# Substitutions in a minibinder against FlaF

The target was the flagellar biosynthesis regulator FlaF from Fodinicurvata.

Target sequence: MMMQNQSAVAAYAMAGEAVRTDRSRERDAVARVTRMLKEARESGDRVETAKAVATQYRLWSMFFTDLSVPGNSLPEQLRKQLTTISAVVLQNADYKPGEEVDFEFHINVNEAIMEGLQGG

Starting binder sequence: DEYIIKSPKTSRLLAKNPPNISTEDLKFLLAIEGVKPPEGKDPELVAYKDPKTGKEMAKVRFVPKKN

Modelled complex:
């Protein structure tokens, strides 16, 4: 039982080098969603807004799932912080029909994450 | 010296899970809302009951840095 967790951790550590190139892809994905959000805010179009928010939800659902996989190569403290932030973003992206969208929240969090993914 | 979290969705979520929120996480969440802790103070999560709805909510109290 515990041996399976150790094996998964080792497999993830071996994959960590490939994940470095995936951070650029993750940043690009965040940038695309952020652009969708900004364009929807500017246009005021309800269909564009719904599309942008659904895409934000899917993006952060993927982040939350990836952070939960055993053997994640990220430093433990960073992983815990991103897990907490993902939960907050997902809660804020779960809009009911007719609710007003908080564009500034989502744009601000995405931009902060893009800065961290850039590696400085 | 406190801050009421702007997003009701965030406030209710944090009220459910306050023990797992670090000071650095709170600073990040406050920065998203455009809020900076006062000089020499750190944010602390505080639960309260919303008098309008009776639901447990969260707010931020700013406390002097100890360490």
């Amino acid at each position: 039982m515990m041996m399976q967790n150790q094996s998964a951790v080792a497999a993830y550590a071996m994959a960590g080098e490939a994940v470095r190139t995936d951070r650029s892809r993750e940043r690009d994905a965040v940038a695309r969603v952020t652009r969708m959000l900004k364009e929807a805010r500017e246009s005021g179009d309800r269909v564009e807004t719904a599309k942008a928010v659904a895409t934000q939800y899917r993006l952060w659902s993927m982040f939350f799932t990836d952070l939960s996989v055993p053997g994640n190569s990220l430093p433990e403290q960073l992983r815990k912080q991103l897990t907490t932030i993902s939960a907050v973003v997902l809660q804020n992206a779960d809009y009911k029909p007719g609710e007003e969208v908080d564009f500034e929240f989502h744009i601000n969090v995405n931009e902060a994450i893009m800065e961290g993914l850039q590696g400085g | 010296d406190e801050y009421i979290i702007k997003s009701p969705k965030t406030s209710r979520l944090l009220a459910k899970n306050p023990p797992n929120i670090s000071t650095e996480d709170l600073k990040f969440l406050l920065a998203i809302e455009g809020v900076k802790p006062p000089e020499g103070k750190d944010p602390e999560l505080v639960a309260y009951k919303d008098p309008k709805t009776g639901k447990e909510m969260a707010k931020v109290r700013f406390v002097p840095k100890k360490n």

All structures and changes in binding were predicted by computation, and none was checked by measurement.

## Mutant 1: lysine 9 to threonine

With threonine replacing Lys9 in the binder's first helix, predicted affinity fell. Lysine had rested against target Gln91, Asn92 and Tyr95, hydrogen-bonded to the backbone of Asp94 and formed a salt bridge with Glu99. The mutant could not be placed reliably on the target. Threonine, short and uncharged, probably could not replace those interactions, and the starting design was retained.

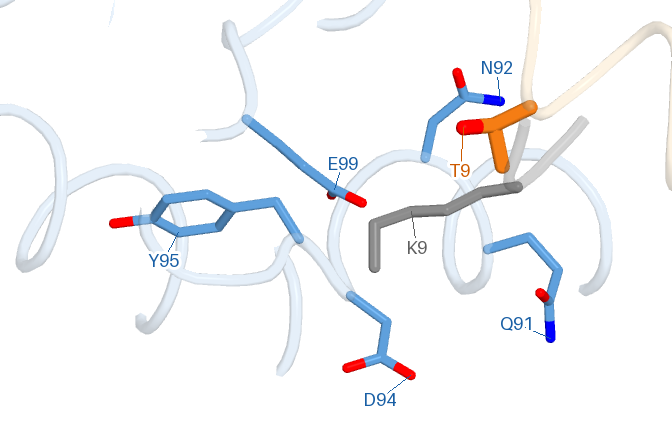
Lysine 9 to threonine, with the old side chain gray, the new one orange, and target Gln91, Asn92, Asp94, Tyr95 and Glu99 blue. Dashes in these pictures mark polar contacts in a single prediction; a bond that most other predictions lack is treated as absent in the text.

## Mutant 2: leucine 13 to glutamine, isoleucine 21 to valine, isoleucine 32 to alanine

Introducing Gln13, Val21 and Ala32 together lowered predicted affinity. Binder Leu13 had covered target Ala87, Val88 and Gln91, while Ile21, in a loop, had only grazed Thr84. Binder Ile32, in the second helix, had lain against target Phe105 and Val109, with a backbone hydrogen bond to Asn108. No dependable complex emerged, and the mutant was dropped. Lost hydrophobic contact was a plausible cause, though no single substitution could be blamed.

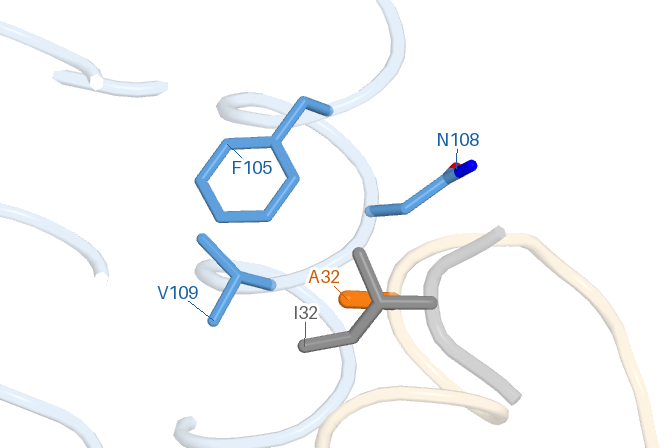
Isoleucine 32 to alanine, with target Phe105, Asn108 and Val109.

## Mutant 3: alanine 47 to proline

Proline at position 47, in the binder's first strand, raised predicted affinity sharply. Neither alanine nor proline made lasting contact with the target. Elsewhere, binder Phe28 gained contact with target Ile113, while binder Asp25 lost its packing and hydrogen bond with target Gln81. These changes did not readily explain the gain, though proline restricts the backbone and may have steadied the fold. This became the best design so far.

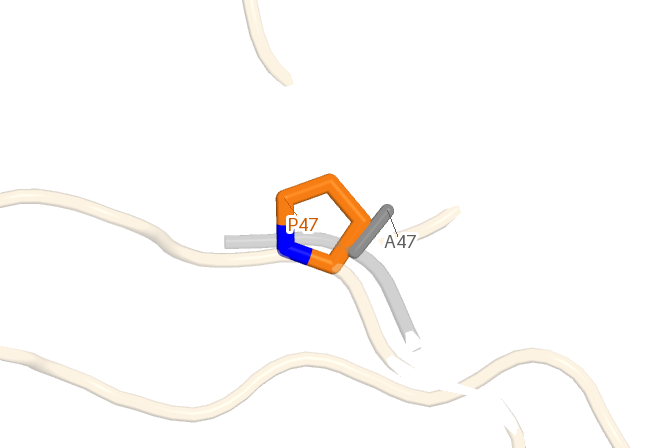
Alanine 47 to proline, with no target residue near enough to draw.

## Mutant 4: leucine 13 to phenylalanine, glutamate 24 to glutamine, aspartate 25 to asparagine

When Phe13, Gln24 and Asn25 were added to the Pro47 design, predicted affinity rose. Phe13 reached target Ala87 as well as Val88 and Gln91, which leucine had touched in that design. On the second helix, Gln24 settled against target Gln81, which glutamate had only brushed. Asn25 kept aspartate's contact with target Thr84, added Gln81 and Ile85, and hydrogen-bonded to the Gln81 backbone.

The broader coverage may have outweighed the loss of contact between binder Phe28 and target Ile113. All three substitutions were carried forward.

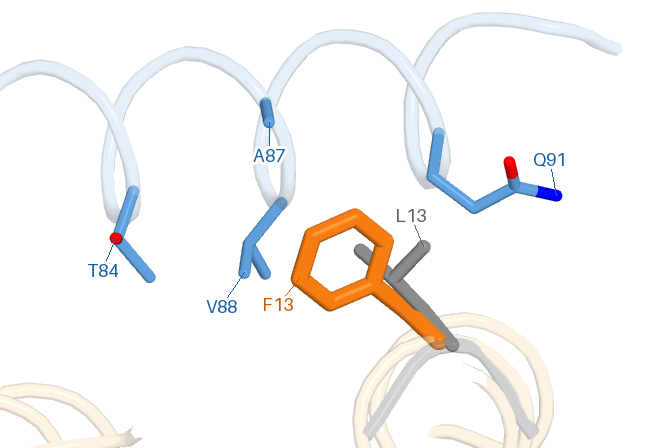
Leucine 13 to phenylalanine, with the old binder overlaid on the new pose beside target Thr84, Ala87, Val88 and Gln91.

## Mutant 5: glutamine 24 to glutamate, phenylalanine 28 to serine, lysine 36 to histidine

The combination of Glu24, Ser28 and His36 brought a steep fall in predicted affinity and was discarded. Binder Phe28, on the second helix, had covered the hydrophobic target residues Ile85, Val109 and Ala112. Binder Gln24 had touched target Gln81, and Lys36, in a loop, had no steady partner. The mutant's placement was uncertain. Small, polar serine seemed a poor replacement for the ring, but its effect was not isolated.

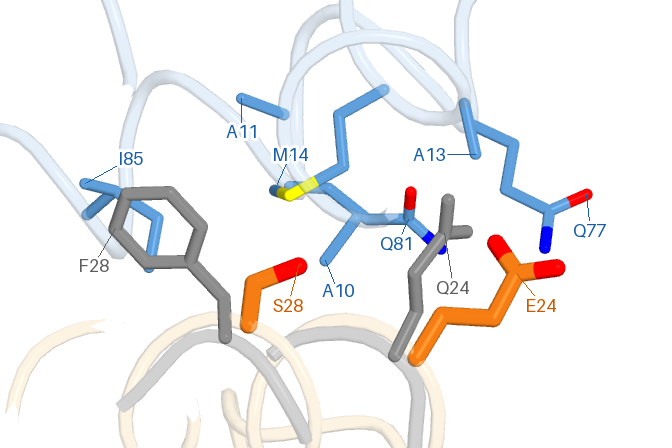
Phenylalanine 28 to serine and glutamine 24 to glutamate, overlaid on the earlier pose near target residues including Gln77, Gln81 and Ile85.

## Mutant 6: phenylalanine 13 to glutamate, proline 19 to glutamate, glutamine 24 to glutamate

Glutamates at positions 13, 19 and 24 left predicted affinity about level. Glu13 kept phenylalanine's contacts and added a hydrogen bond to target Gln91, while loop position 19 stayed clear of the target. The binder shifted, however: Glu24 only skimmed target Ser7, Ala8 and Gln81, and binder Asn25 lost target Ile85. Gains and losses may have cancelled, and mutant 4 remained the best design so far.

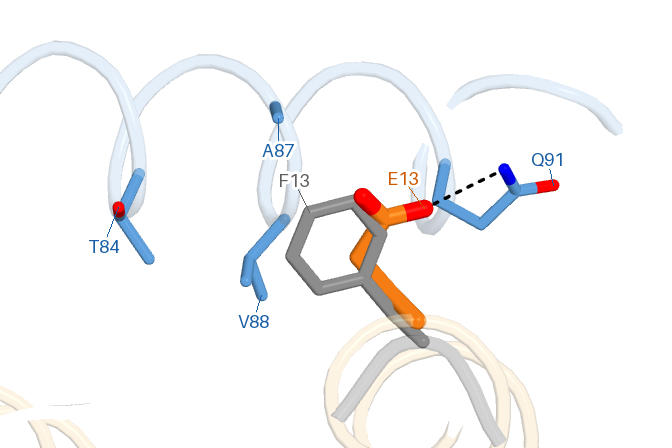
Phenylalanine 13 to glutamate, with target Thr84, Ala87, Val88 and Gln91.

## Mutant 7: phenylalanine 13 to glutamate, proline 19 to glutamate, asparagine 25 to aspartate

With Glu13, Glu19 and Asp25, predicted affinity rose. Glu13 again lay along target Ala87, Val88 and Gln91 and hydrogen-bonded to Gln91, whose amide suits a carboxylate partner. Glu19 made no steady contact, and Asp25 kept only target Thr84 from asparagine's partners.

This mutant differed from the previous one only in having Gln24 and Asp25 instead of Glu24 and Asn25. That arrangement may have helped because Gln24 now hydrogen-bonded to target Gln81. It became the best design so far.

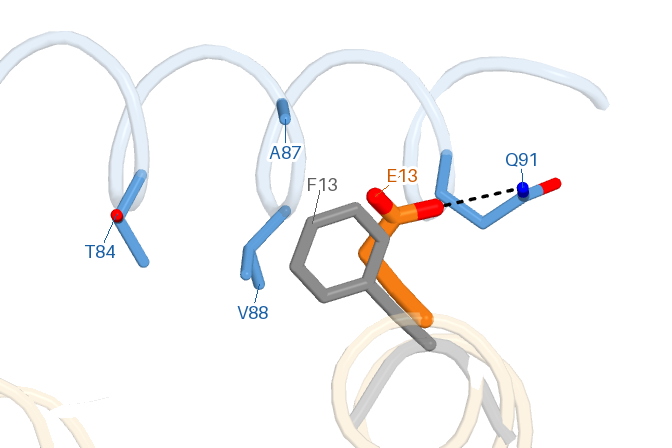
Phenylalanine 13 to glutamate, beside target Thr84, Ala87, Val88 and Gln91.

## Mutant 8: glutamate 13 to leucine, asparagine 17 to lysine, leucine 29 to phenylalanine

A mutant carrying Leu13, Lys17 and Phe29 showed a large fall in predicted affinity. Leu13 preserved the packing but lost the hydrogen bond to target Gln91, and loop position 17 had no steady contact before or after. On the second helix, Phe29 added target Thr84 to leucine's partners, Ile85 and Val88. The missing bond or an awkward fit of the ring could have contributed. None of the substitutions was kept.

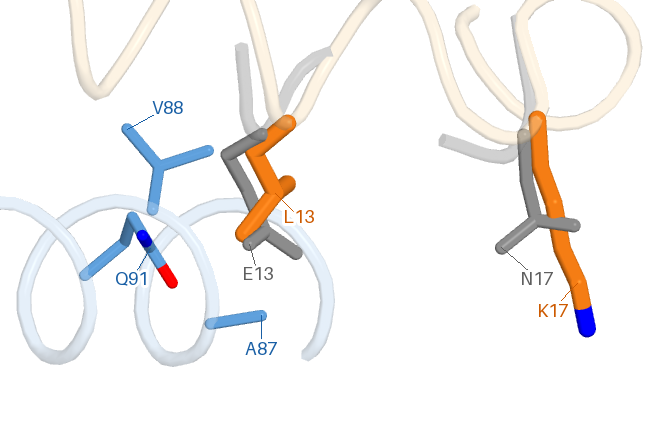
Glutamate 13 to leucine and asparagine 17 to lysine, with target Ala87, Val88 and Gln91.

## Mutant 9: isoleucine 21 to glutamine, glutamine 24 to threonine, phenylalanine 28 to tyrosine

Gln21, Thr24 and Tyr28 together lowered predicted affinity greatly. Position 21 still only grazed target Thr84, and the shorter Thr24 lost the hydrogen bond to target Gln81. Tyr28 kept the ring's contacts and hydrogen-bonded to the target backbone at Val109 and Ile113. Binder Asp25 gained contact with target Gln81, while binder Ile32 stopped packing against Asn108. The new bonds perhaps failed to repay these losses and the cost of burying a hydroxyl. The mutant was set aside.

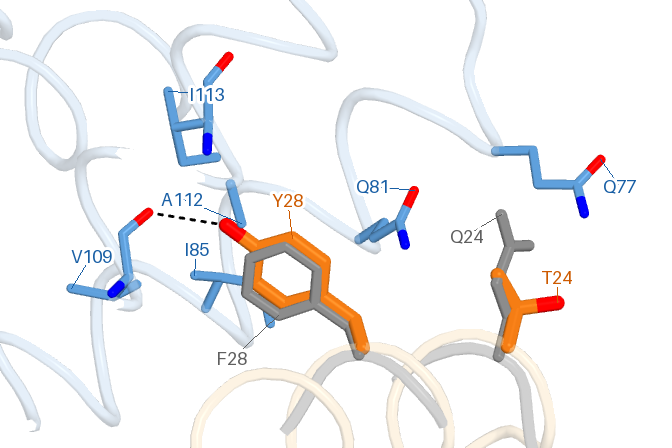
Phenylalanine 28 to tyrosine and glutamine 24 to threonine, with target residues including Gln81, Val109 and Ile113.

## Mutant 10: glutamate 13 to leucine, glutamine 24 to glutamate, aspartate 25 to glutamate

With Leu13, Glu24 and Glu25, predicted affinity fell sharply. The longer Glu25 reached target Gln81 and added a hydrogen bond to Thr84. Binder positions 13 and 24, however, lost their hydrogen bonds to target Gln91 and Gln81, respectively. The exchange appeared unfavorable, and mutant 7 stood.

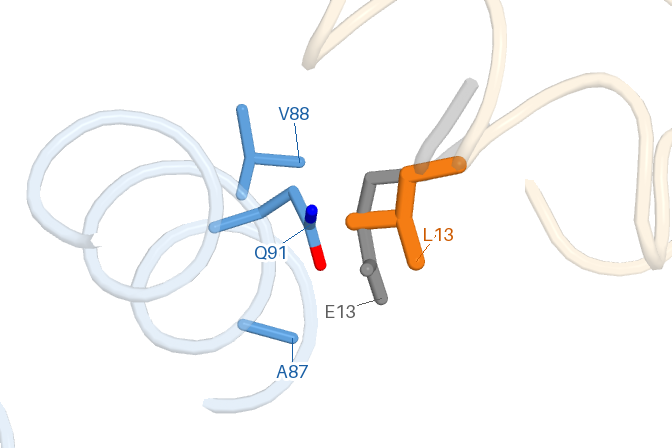
Glutamate 13 to leucine, with target Ala87, Val88 and Gln91.

## Mutant 11: threonine 10 to valine

Replacing Thr10 in the first helix with valine caused a large fall in predicted affinity. Threonine had touched target Val88 and hydrogen-bonded to Asn92. Valine touched target Val88, Asn92 and Phe105 but made no such bond. Because the two side chains are similar in size, this single substitution pointed to the hydroxyl as the important feature. Thr10 stayed.

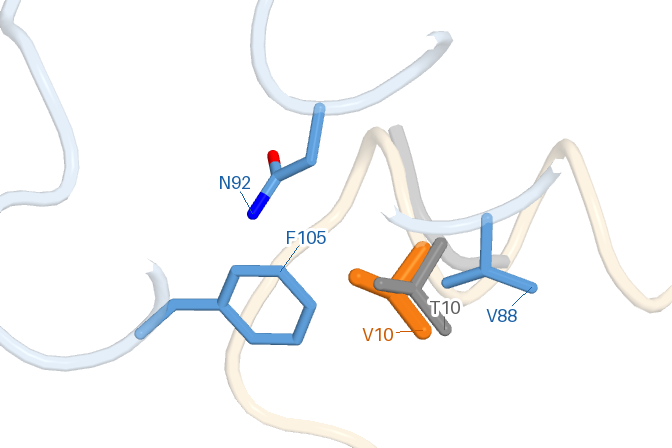
Threonine 10 to valine, with target Val88, Asn92 and Phe105.

## Mutant 12: aspartate 25 to glutamate, phenylalanine 28 to tyrosine, leucine 29 to phenylalanine

Placing Glu25, Tyr28 and Phe29 on the second helix sent predicted affinity steeply down. The earlier residues had together covered target Thr84, Ile85, Val88, Val109 and Ala112, whereas the mutant had no trustworthy binding geometry. Enlarging three neighbors at once may have crowded this surface, and the set was rejected.

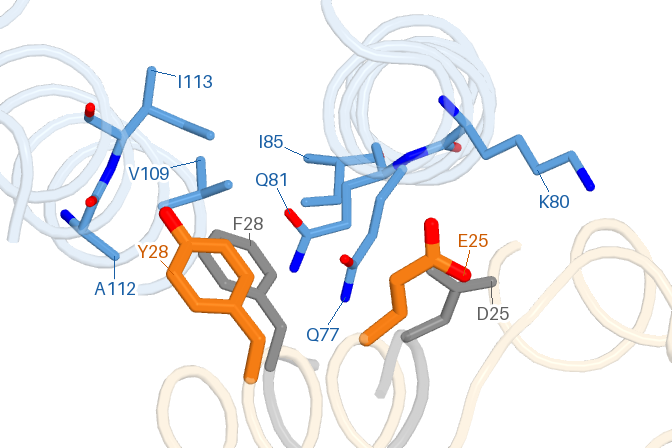
Phenylalanine 28 to tyrosine and aspartate 25 to glutamate, with target residues including Gln81, Ile85, Val109 and Ala112.

## Mutant 13: leucine 29 to tyrosine

With tyrosine alone at position 29, predicted affinity fell greatly. Leucine had fitted against target Ile85 and Val88, but tyrosine met Phe105 instead. Binder Ile32 gained target Ile85, while binder Lys9 and Phe28 lost target Tyr95 and Val109, respectively. Binder Glu33 also approached the like-charged target Asp102. The larger, more polar ring apparently disturbed the surrounding interface, so Leu29 was retained.

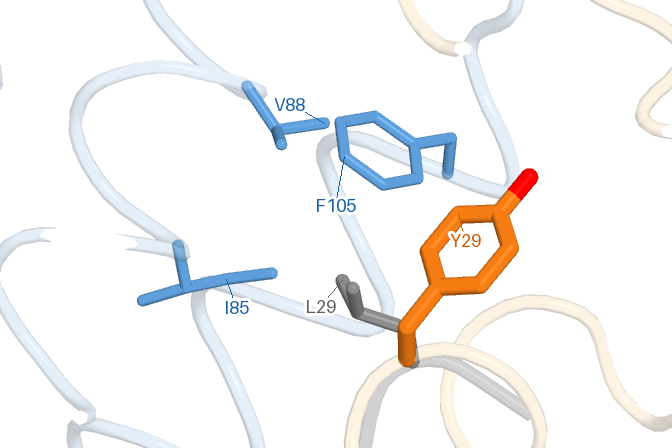
Leucine 29 to tyrosine, with target Ile85, Val88 and Phe105.

## Mutant 14: aspartate 25 to glutamine, leucine 29 to threonine, isoleucine 32 to phenylalanine

Combining Gln25, Thr29 and Phe32 lowered predicted affinity by a wide margin. The replaced residues had spanned the target from Thr84, Ile85 and Val88 to Phe105, Asn108 and Val109, but the new complex was too uncertain to read. Threonine may have been too small and polar, or phenylalanine too bulky. Nothing was carried forward.

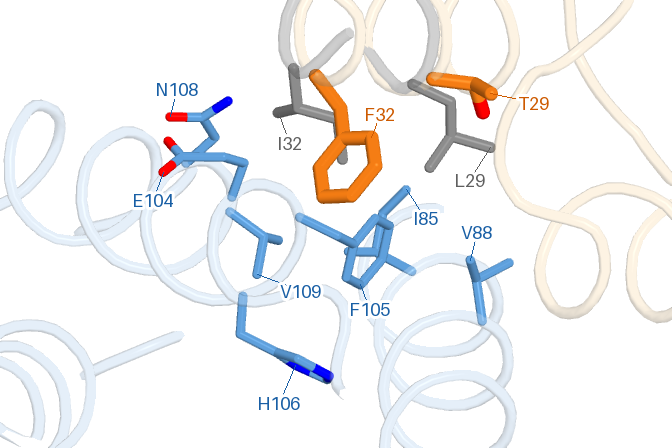
Isoleucine 32 to phenylalanine and leucine 29 to threonine, overlaid on the earlier pose near target residues including Ile85, Val88, Phe105 and Val109.

## Mutant 15: leucine 14 to alanine, asparagine 20 to arginine, aspartate 25 to lysine

The mutant with Ala14, Arg20 and Lys25 fell far below the best design so far in predicted affinity. Binder Leu14, in the first helix, and Asn20, in a loop, had only brushed target Val88 and Thr84, respectively, while Asp25 had rested on Thr84. No reliable complex was obtained, and the mutant was dropped. These modest contacts explained little, although added positive charge or a loosened fold might have mattered.

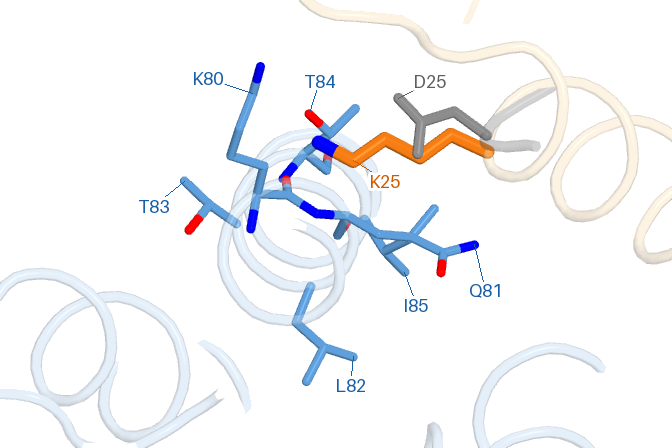
Aspartate 25 to lysine, overlaid on the earlier pose beside target Lys80 through Ile85.

## Mutant 16: aspartate 25 to methionine

When methionine replaced Asp25, predicted affinity fell steeply. The side chain traded target Thr84 for Gln81 and Ile85, and the binder shifted. Binder Leu29 lost target Ile85 and Val88, and binder Lys9 lost target Tyr95. The long side chain seemed to gain its contacts at the expense of more valuable ones, and it was not kept.

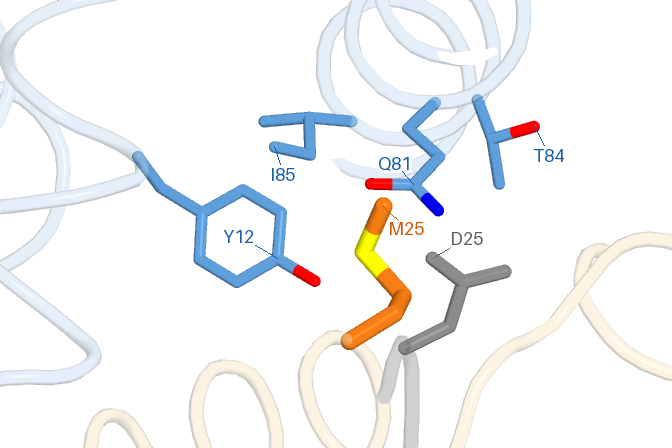
Aspartate 25 to methionine, with target Tyr12, Gln81, Thr84 and Ile85.

## The final design

Mutant 7 was the best overall, with a confidently modelled interface and predicted affinity far above the start. It carried leucine 13 to glutamate, proline 19 to glutamate, glutamate 24 to glutamine and alanine 47 to proline.

Final sequence: DEYIIKSPKTSRELAKNPENISTQDLKFLLAIEGVKPPEGKDPELVPYKDPKTGKEMAKVRFVPKKN

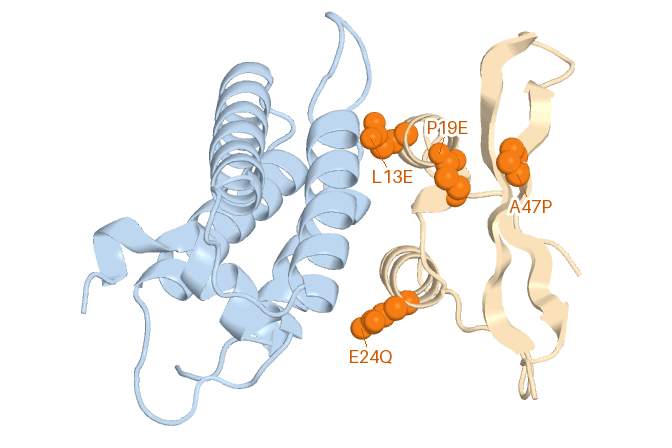
The final complex, with the target pale blue, the binder pale orange and the side chains that differ from the start as orange spheres.

## What the predictions favored

On the binder's first helix, the predictions favored side chains that both packed and made polar bonds: a long, positive Lys9 for target Asp94 and Glu99, and the Thr10 hydroxyl for target Asn92. Binder Ser7 also bonded to Asn92 but was never varied. Position 13 accepted leucine, phenylalanine or glutamate against target Val88 and Gln91, with hydrogen-bonding glutamate in the best combination.

On the second helix, they favored hydrophobic Phe28, Leu29 and Ile32 over target Ile85, Val88, Phe105, Val109 and Ala112, bordered by binder Gln24 for target Gln81 and a short Asp25 for target Thr84. Away from the interface, binder Pro47 gave a large predicted gain, while the contribution of Glu19 was never isolated.

The clearest substitutions to avoid, each predicted to weaken binding alone, were threonine at 9, valine at 10, methionine at 25 and tyrosine at 29. Replacing Phe28 or Ile32, or placing other long side chains at 25, was also disfavored, though only tested alongside other substitutions.